# Side-chain replacements in a minibinder against a DinB family protein

The starting design was an 89-residue helical minibinder modelled against a DinB family protein from Bacteroidota.

Target sequence: MIEQKTSVKAELLSSMFEFQGKIFDNAFENLTEELALKCPSEHSNHSNWLLGHILHSRYMLANMLGDGTINPFGEIYWKSIENGDYPTINEISKSFAKAGRELKEKLLGTSDAELEAKPAPDKPALIDIVSFFLYHEAYHLGQLGYARKIIGLEAMKSH

Starting design: MTKAERKRREAERMLRYVRIMDELEERYGITPENADDVKDEEVIARIARELGVDVEDLRAALRILGRQSTEEGREASQFMIDLARAILR

Predicted starting complex, target first:
């Protein structure tokens, strides 16, 4: 066998992010800009923030795997903000497609040795960090599904 | 440029940011909890001059510092810091 091998672990992780990306894209169904800014409860984040926060985390992971992509929304989705001019969810959707492609390219370019690397014996490996970001995204997708139900929409389809 | 050369350059940059983050906390009281309040361009430019650092390095350090106020930001930044130290050791 004489070909450059892509890591099977990287391929699996990329596939899992792509699956969650389809669920993310389904979150826009029947979601208007007005509904996206409606808080499900007094102390909860609205759908716009949840979408933007998922996007922000994809950019952060992509840049951790290799520099190059600047989040067009800066840091506004990093923490909950009380007031402000939120980007539209349409703008988020367009940026997410780019962030998803960038993450896929960087993951598929990451070797097994890189994924397994630990800075020290008692520190997490890169793959543990990538797995944490995968979990974090799923966590917020779950919140988004719940938030949608409270504001009168259905939770996202998985297909 | 080789992948190893790129990794070393990225590690050097990360440790440069860490030094700036330390100065931000020690000299200005800027911490993960208040870093995102530092938005005034005139203030940022003054801090960069006072520290003798590139303004874009200061902006990067502020972003990393602010991200450390959350669990995912702390995990990601600490991994990259630890990796940079291992690469340059």

Binder helix 4 lay across a largely hydrophobic target surface that included M64, P119, I129, F132 and F133. Helix 3 and the following loop met target E75 and W78, while helix 1 formed salt bridges with target D67 and E114.

All structures and binding effects described here came from computation, not experiment. Each candidate was made from the template, meaning the best design up to that point.

## Helix 1 and the central contact surface

The first candidate carried R13M, at a helix 1 arginine that formed a salt bridge with target D67. Predicted affinity was far lower, and the binder could not be placed reliably. Methionine has no charge to offer an aspartate, so the lost ion pair was the likely cause.

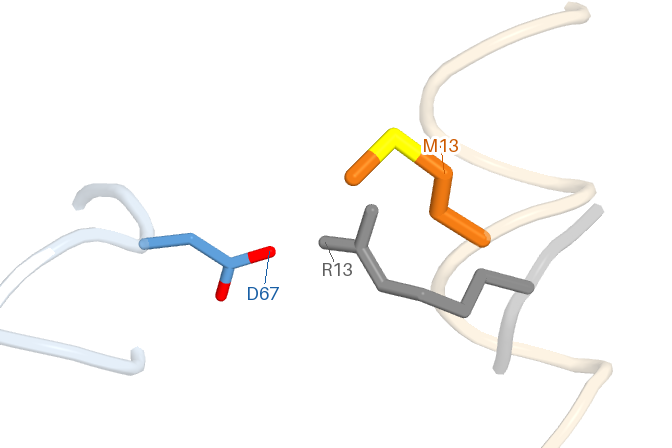
R13M overlaid on the template's pose near target D67, with the old side chain gray, the new one orange and target residues blue. Throughout, dashed lines are the polar contacts of just the one model drawn; the description keeps to bonds found in a majority of the models.

T70Y/E72V changed a loop threonine resting on target W78 and a helix 4 glutamate that hydrogen-bonded to target H53 and H136. The pair gave much lower predicted affinity and no dependable pose. Valine cannot make those hydrogen bonds, and tyrosine may have crowded the tryptophan, but the two effects were not separated.

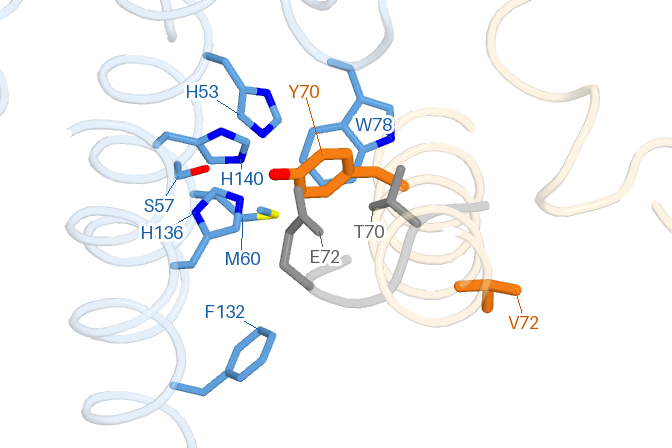
T70Y/E72V overlaid on the template's pose, with target H53, W78, F132 and H136.

A76E replaced a helix 4 alanine tucked against target M64 and F133. Modelled affinity fell steeply, and the binding mode became uncertain. This snug, nonpolar site probably could not accommodate a larger, charged side chain.

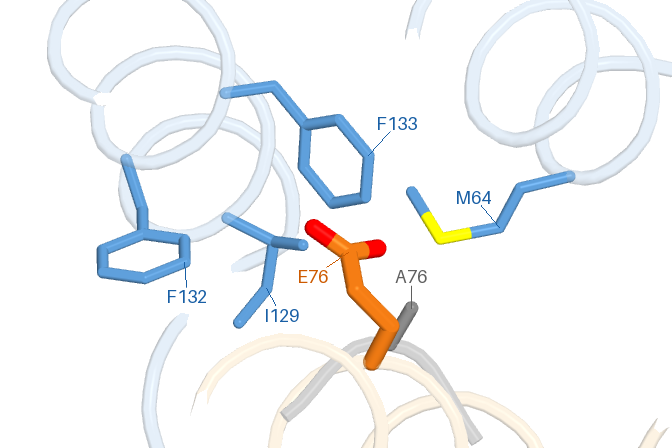
A76E superimposed on the template's pose among target M64, I129, F132 and F133.

In E75V/D82F, both on helix 4, the glutamate had only grazed target I129, whereas the aspartate lay against target P119 and formed a salt bridge with target K123. This candidate was predicted to have far lower affinity. No trustworthy complex emerged; losing the bridge was a plausible cause, though the valine may have contributed.

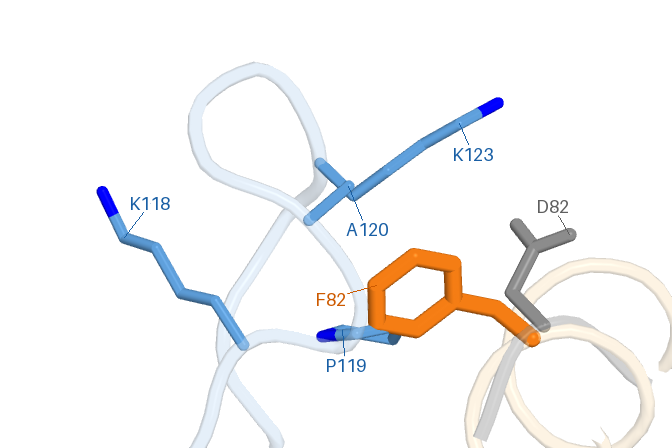
D82F overlaid on the template's pose beside target P119 and K123.

R67I/G73M replaced a helix 3 arginine that touched target M60 and W78 and paired with target E75, along with a helix 4 glycine that skimmed the same methionine and tryptophan. Computed affinity was much lower, with no well-defined placement. Isoleucine gave up the polar contact, and methionine may have needed room that the glycine site lacked.

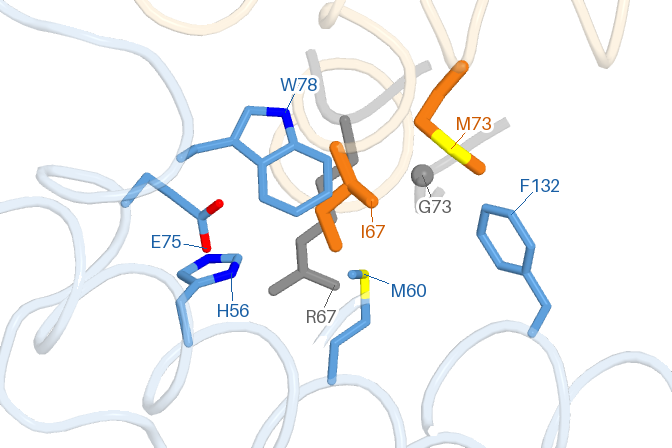
R67I/G73M laid onto the template's pose near target M60, E75 and W78.

## The target loops around D67 and P119

E10R reversed the charge of a helix 1 glutamate that sat close to the similarly negative target D67. Predicted affinity was higher, and this candidate became the template. The arginine formed a salt bridge with target D67, lay against target G66 and hydrogen-bonded to the backbone of target N63. A repulsion had apparently become an attraction.

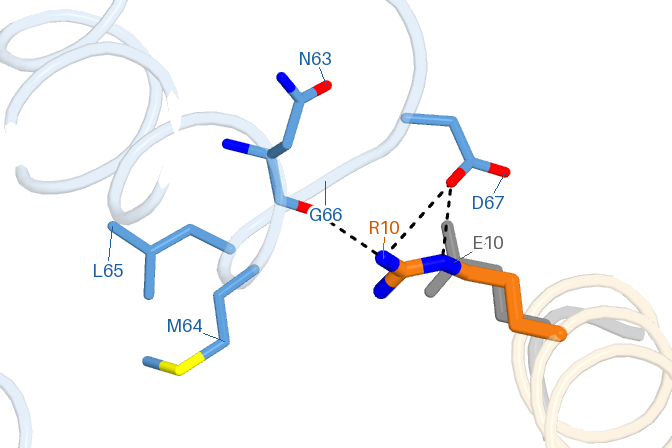
E10R beside target N63, G66 and D67.

L83V shortened a helix 4 leucine that made only glancing contact with target P119. Predicted affinity was essentially unchanged, so the template kept leucine. Valine settled against the proline and binder A76 picked up target M60, but these contacts seemed to add little.

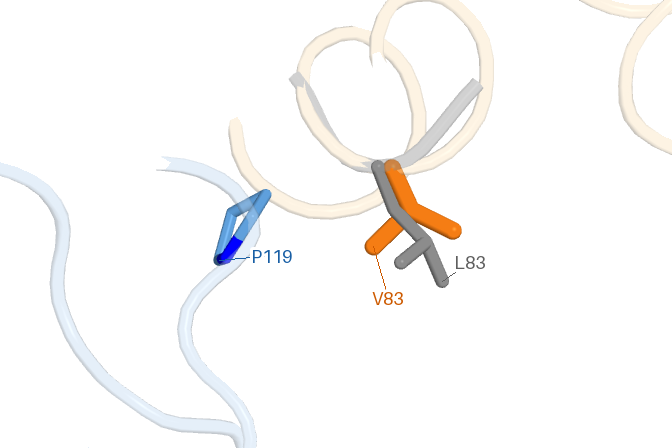
L83V next to target P119.

R10L/E71P replaced the arginine paired with target D67 and a helix 4 glutamate that leaned on target F132. The result was lower predicted affinity. Leucine still touched target D67 but made neither the salt bridge nor the backbone hydrogen bond, and proline had no consistent partner. Either loss could have been responsible.

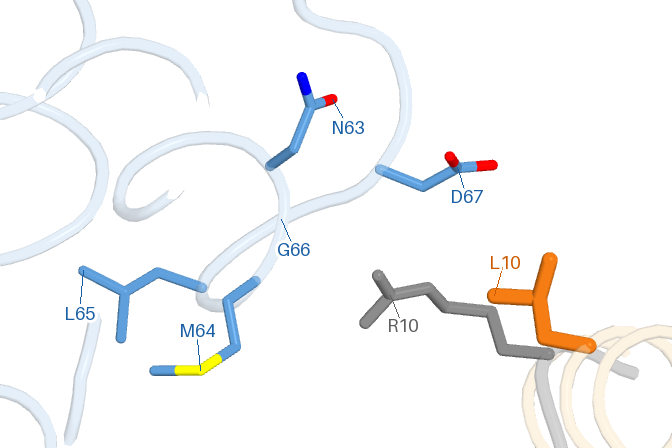
R10L with target N63, G66 and D67.

## Around target W78 and F132

R67L/L83F altered the binder arginine that now contacted target M60 and bridged to target E75, plus the leucine at the edge of target P119. Affinity was predicted to be lower. Binder L67 rested on target W78 and F83 spread over target A117, K118 and P119, while binder R63 lost touch with target E75. The added nonpolar contact apparently did not make up for the missing salt bridge.

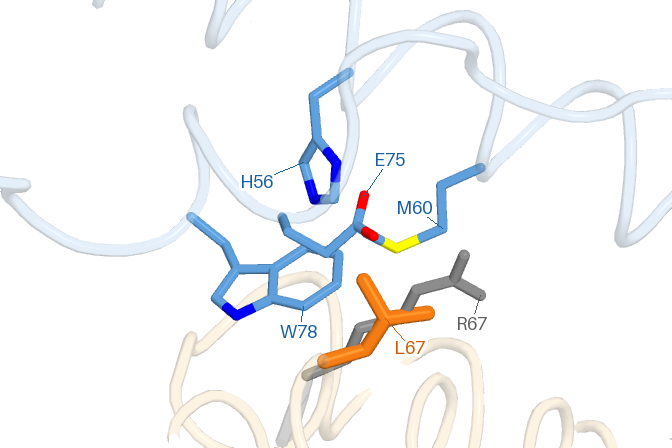
R67L among target H56, M60, E75 and W78.

R67T changed that arginine alone, again starting from its contacts with target M60 and E75. Predicted affinity dropped sharply. Threonine touched target W78 but neither former partner, suggesting that this position needed a side chain able to reach a polar group on the target and bond with it.

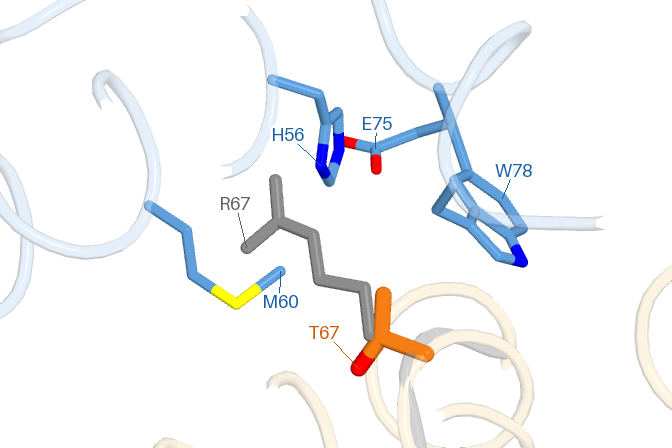
R67T with target H56, M60, E75 and W78.

D36A/E75I replaced a binder loop aspartate, which hydrogen-bonded to target W78 and paired with target K79, and a helix 4 glutamate that now lay on target F132. Modelled affinity rose, and both replacements entered the template. Alanine made no persistent contact, while isoleucine nestled against target I129 and F132. The better hydrophobic match may have outweighed the lost polar bonds, although neither replacement was tested alone.

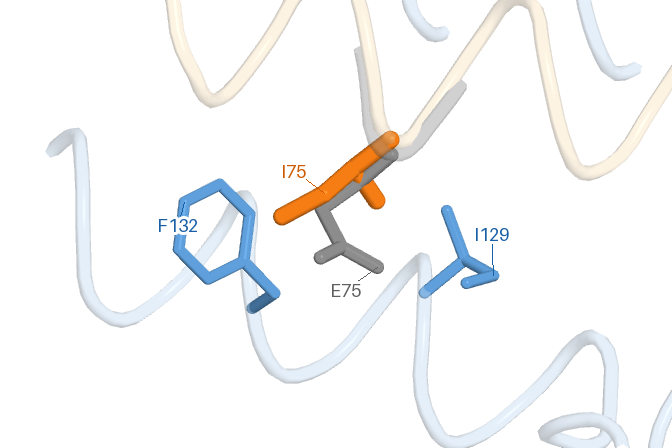
E75I beside target I129 and F132.

## Along binder helices 3 and 4

L83V was tried on the updated template, where the leucine still only brushed target P119. Predicted affinity held about level, and the replacement was not kept. Valine again sat closer against the proline, so the site seemed indifferent between these two aliphatic side chains.

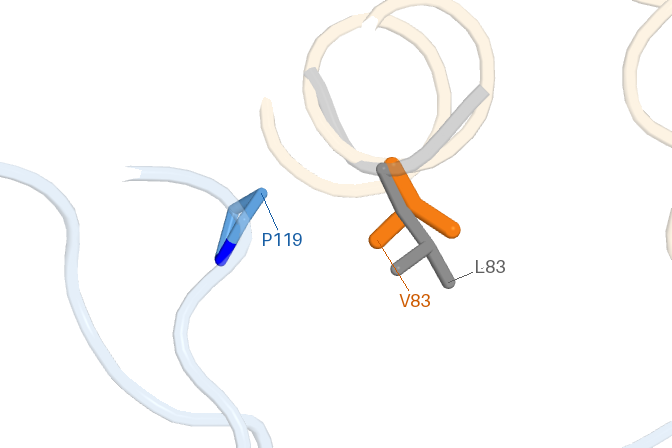
L83V and target P119.

E72H/G73F changed the binder glutamate bonded to target H53 and H136 and the neighbouring glycine, which lightly touched target M60 and W78. Far lower predicted affinity followed, without a reliable pose. Histidine probably could not reproduce the carboxylate's hydrogen bonds, and phenylalanine may have been too bulky. Both readings fitted the earlier pairs involving these positions, but neither was isolated.

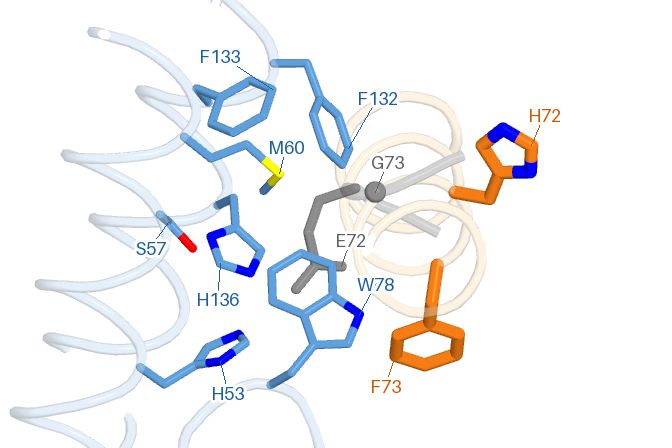
E72H/G73F overlaid on the template's pose, with target H53, M60, W78 and H136.

F79I replaced a helix 4 phenylalanine surrounded by target M64, P119, L126 and I129. Computed affinity came out far lower, and the binder's position was no longer well determined. Hydrophobicity alone seemed insufficient: the smaller, branched isoleucine probably could not fill the space occupied by the ring.

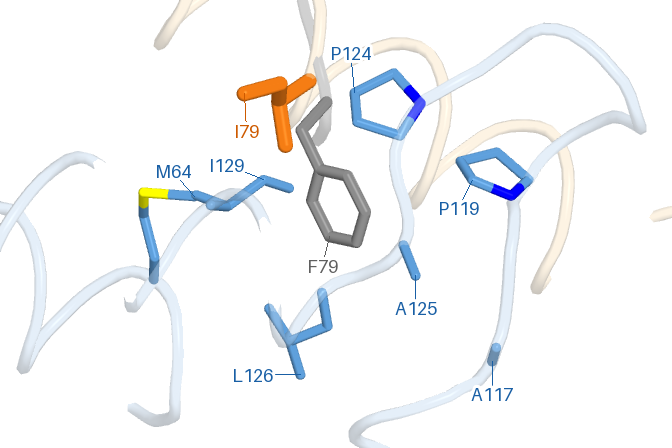
F79I among target M64, P119, L126 and I129.

R63N/R67E exchanged two helix 3 arginines. Binder R63 had touched target E75, while R67 bridged to that glutamate and met target W78 through packing and a backbone hydrogen bond. Predicted affinity was higher, and the pair was carried into the template.

Binder E67 hydrogen-bonded to target H56 and lay against target M60 and W78, whereas binder N63 scarcely reached the tryptophan. Binder K39 took over the salt bridge to target E75, and binder A36 also touched that residue. Position 67 thus appeared to need a polar partner rather than a positive charge, though the gain could not be assigned to one replacement.

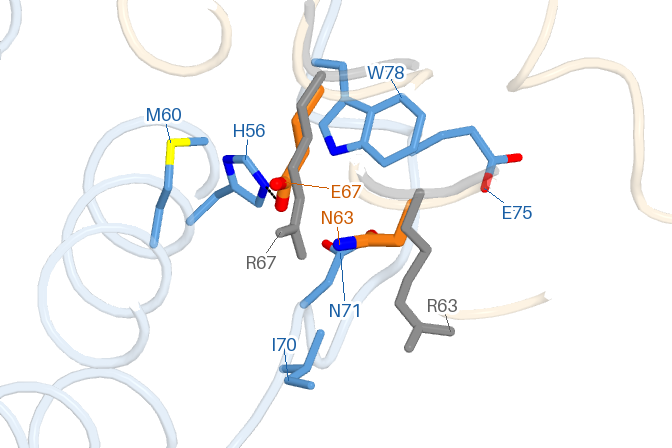
R63N/R67E with target H56, M60, E75 and W78.

D82I replaced the helix 4 aspartate that contacted target P119 and formed a salt bridge with target K123. Predicted affinity was much lower, leaving the template as it was. Isoleucine still touched both residues, but the bridge was gone and binder A86 lost contact with the proline. Charge therefore seemed to matter here, consistent with E75V/D82F.

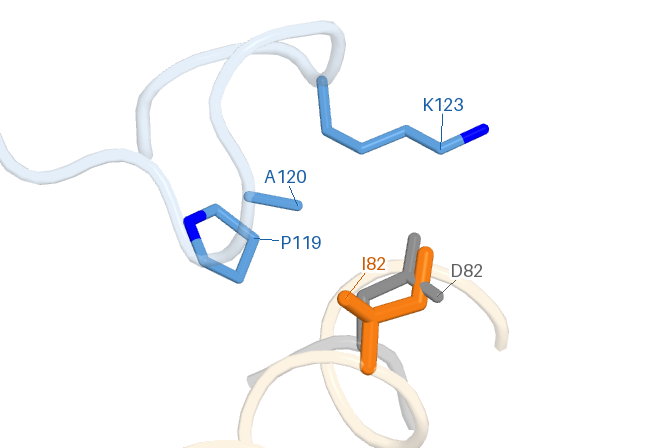
D82I beside target P119, A120 and K123.

## The interface as a whole

The best design combined E10R/D36A/R63N/R67E/E75I. Its predicted affinity was far higher than that of the starting design, and its interface was modelled with confidence.

Final design: MTKAERKRRRAERMLRYVRIMDELEERYGITPENAADVKDEEVIARIARELGVDVEDLRAALNILGEQSTEEGRIASQFMIDLARAILR

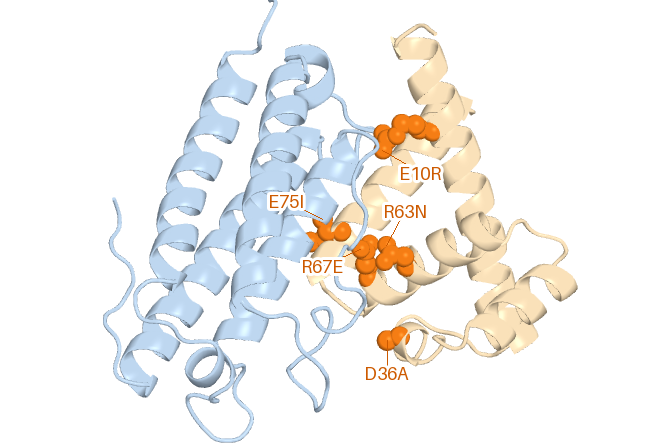
The whole final complex, with the target pale blue, the binder pale orange and side chains that differ from the start as orange spheres.

The predictions favored a nonpolar face on binder helix 4: an aromatic ring at 79, a small residue at 76 and, on the evidence of a paired replacement, isoleucine at 75 against target I129 and F132. Binder position 83 accepted leucine or valine about equally.

Around that face, they favored matched polar partners. These were arginines at binder positions 10 and 13 for target D67, aspartate at 82 for target K123, and glutamate at 72 for target H53 and H136. Position 67 did best with a long polar side chain, particularly glutamate reaching target H56, accompanied by asparagine at binder position 63.

The predictions argued against an acid facing target D67, nonpolar replacements for the salt bridges at binder positions 13 and 82, a large charged residue at 76, a smaller aliphatic residue at 79, and a short or nonpolar one at 67. Bulk at binder G73 and loss of binder E72 also looked worth avoiding, although each was seen only alongside another replacement.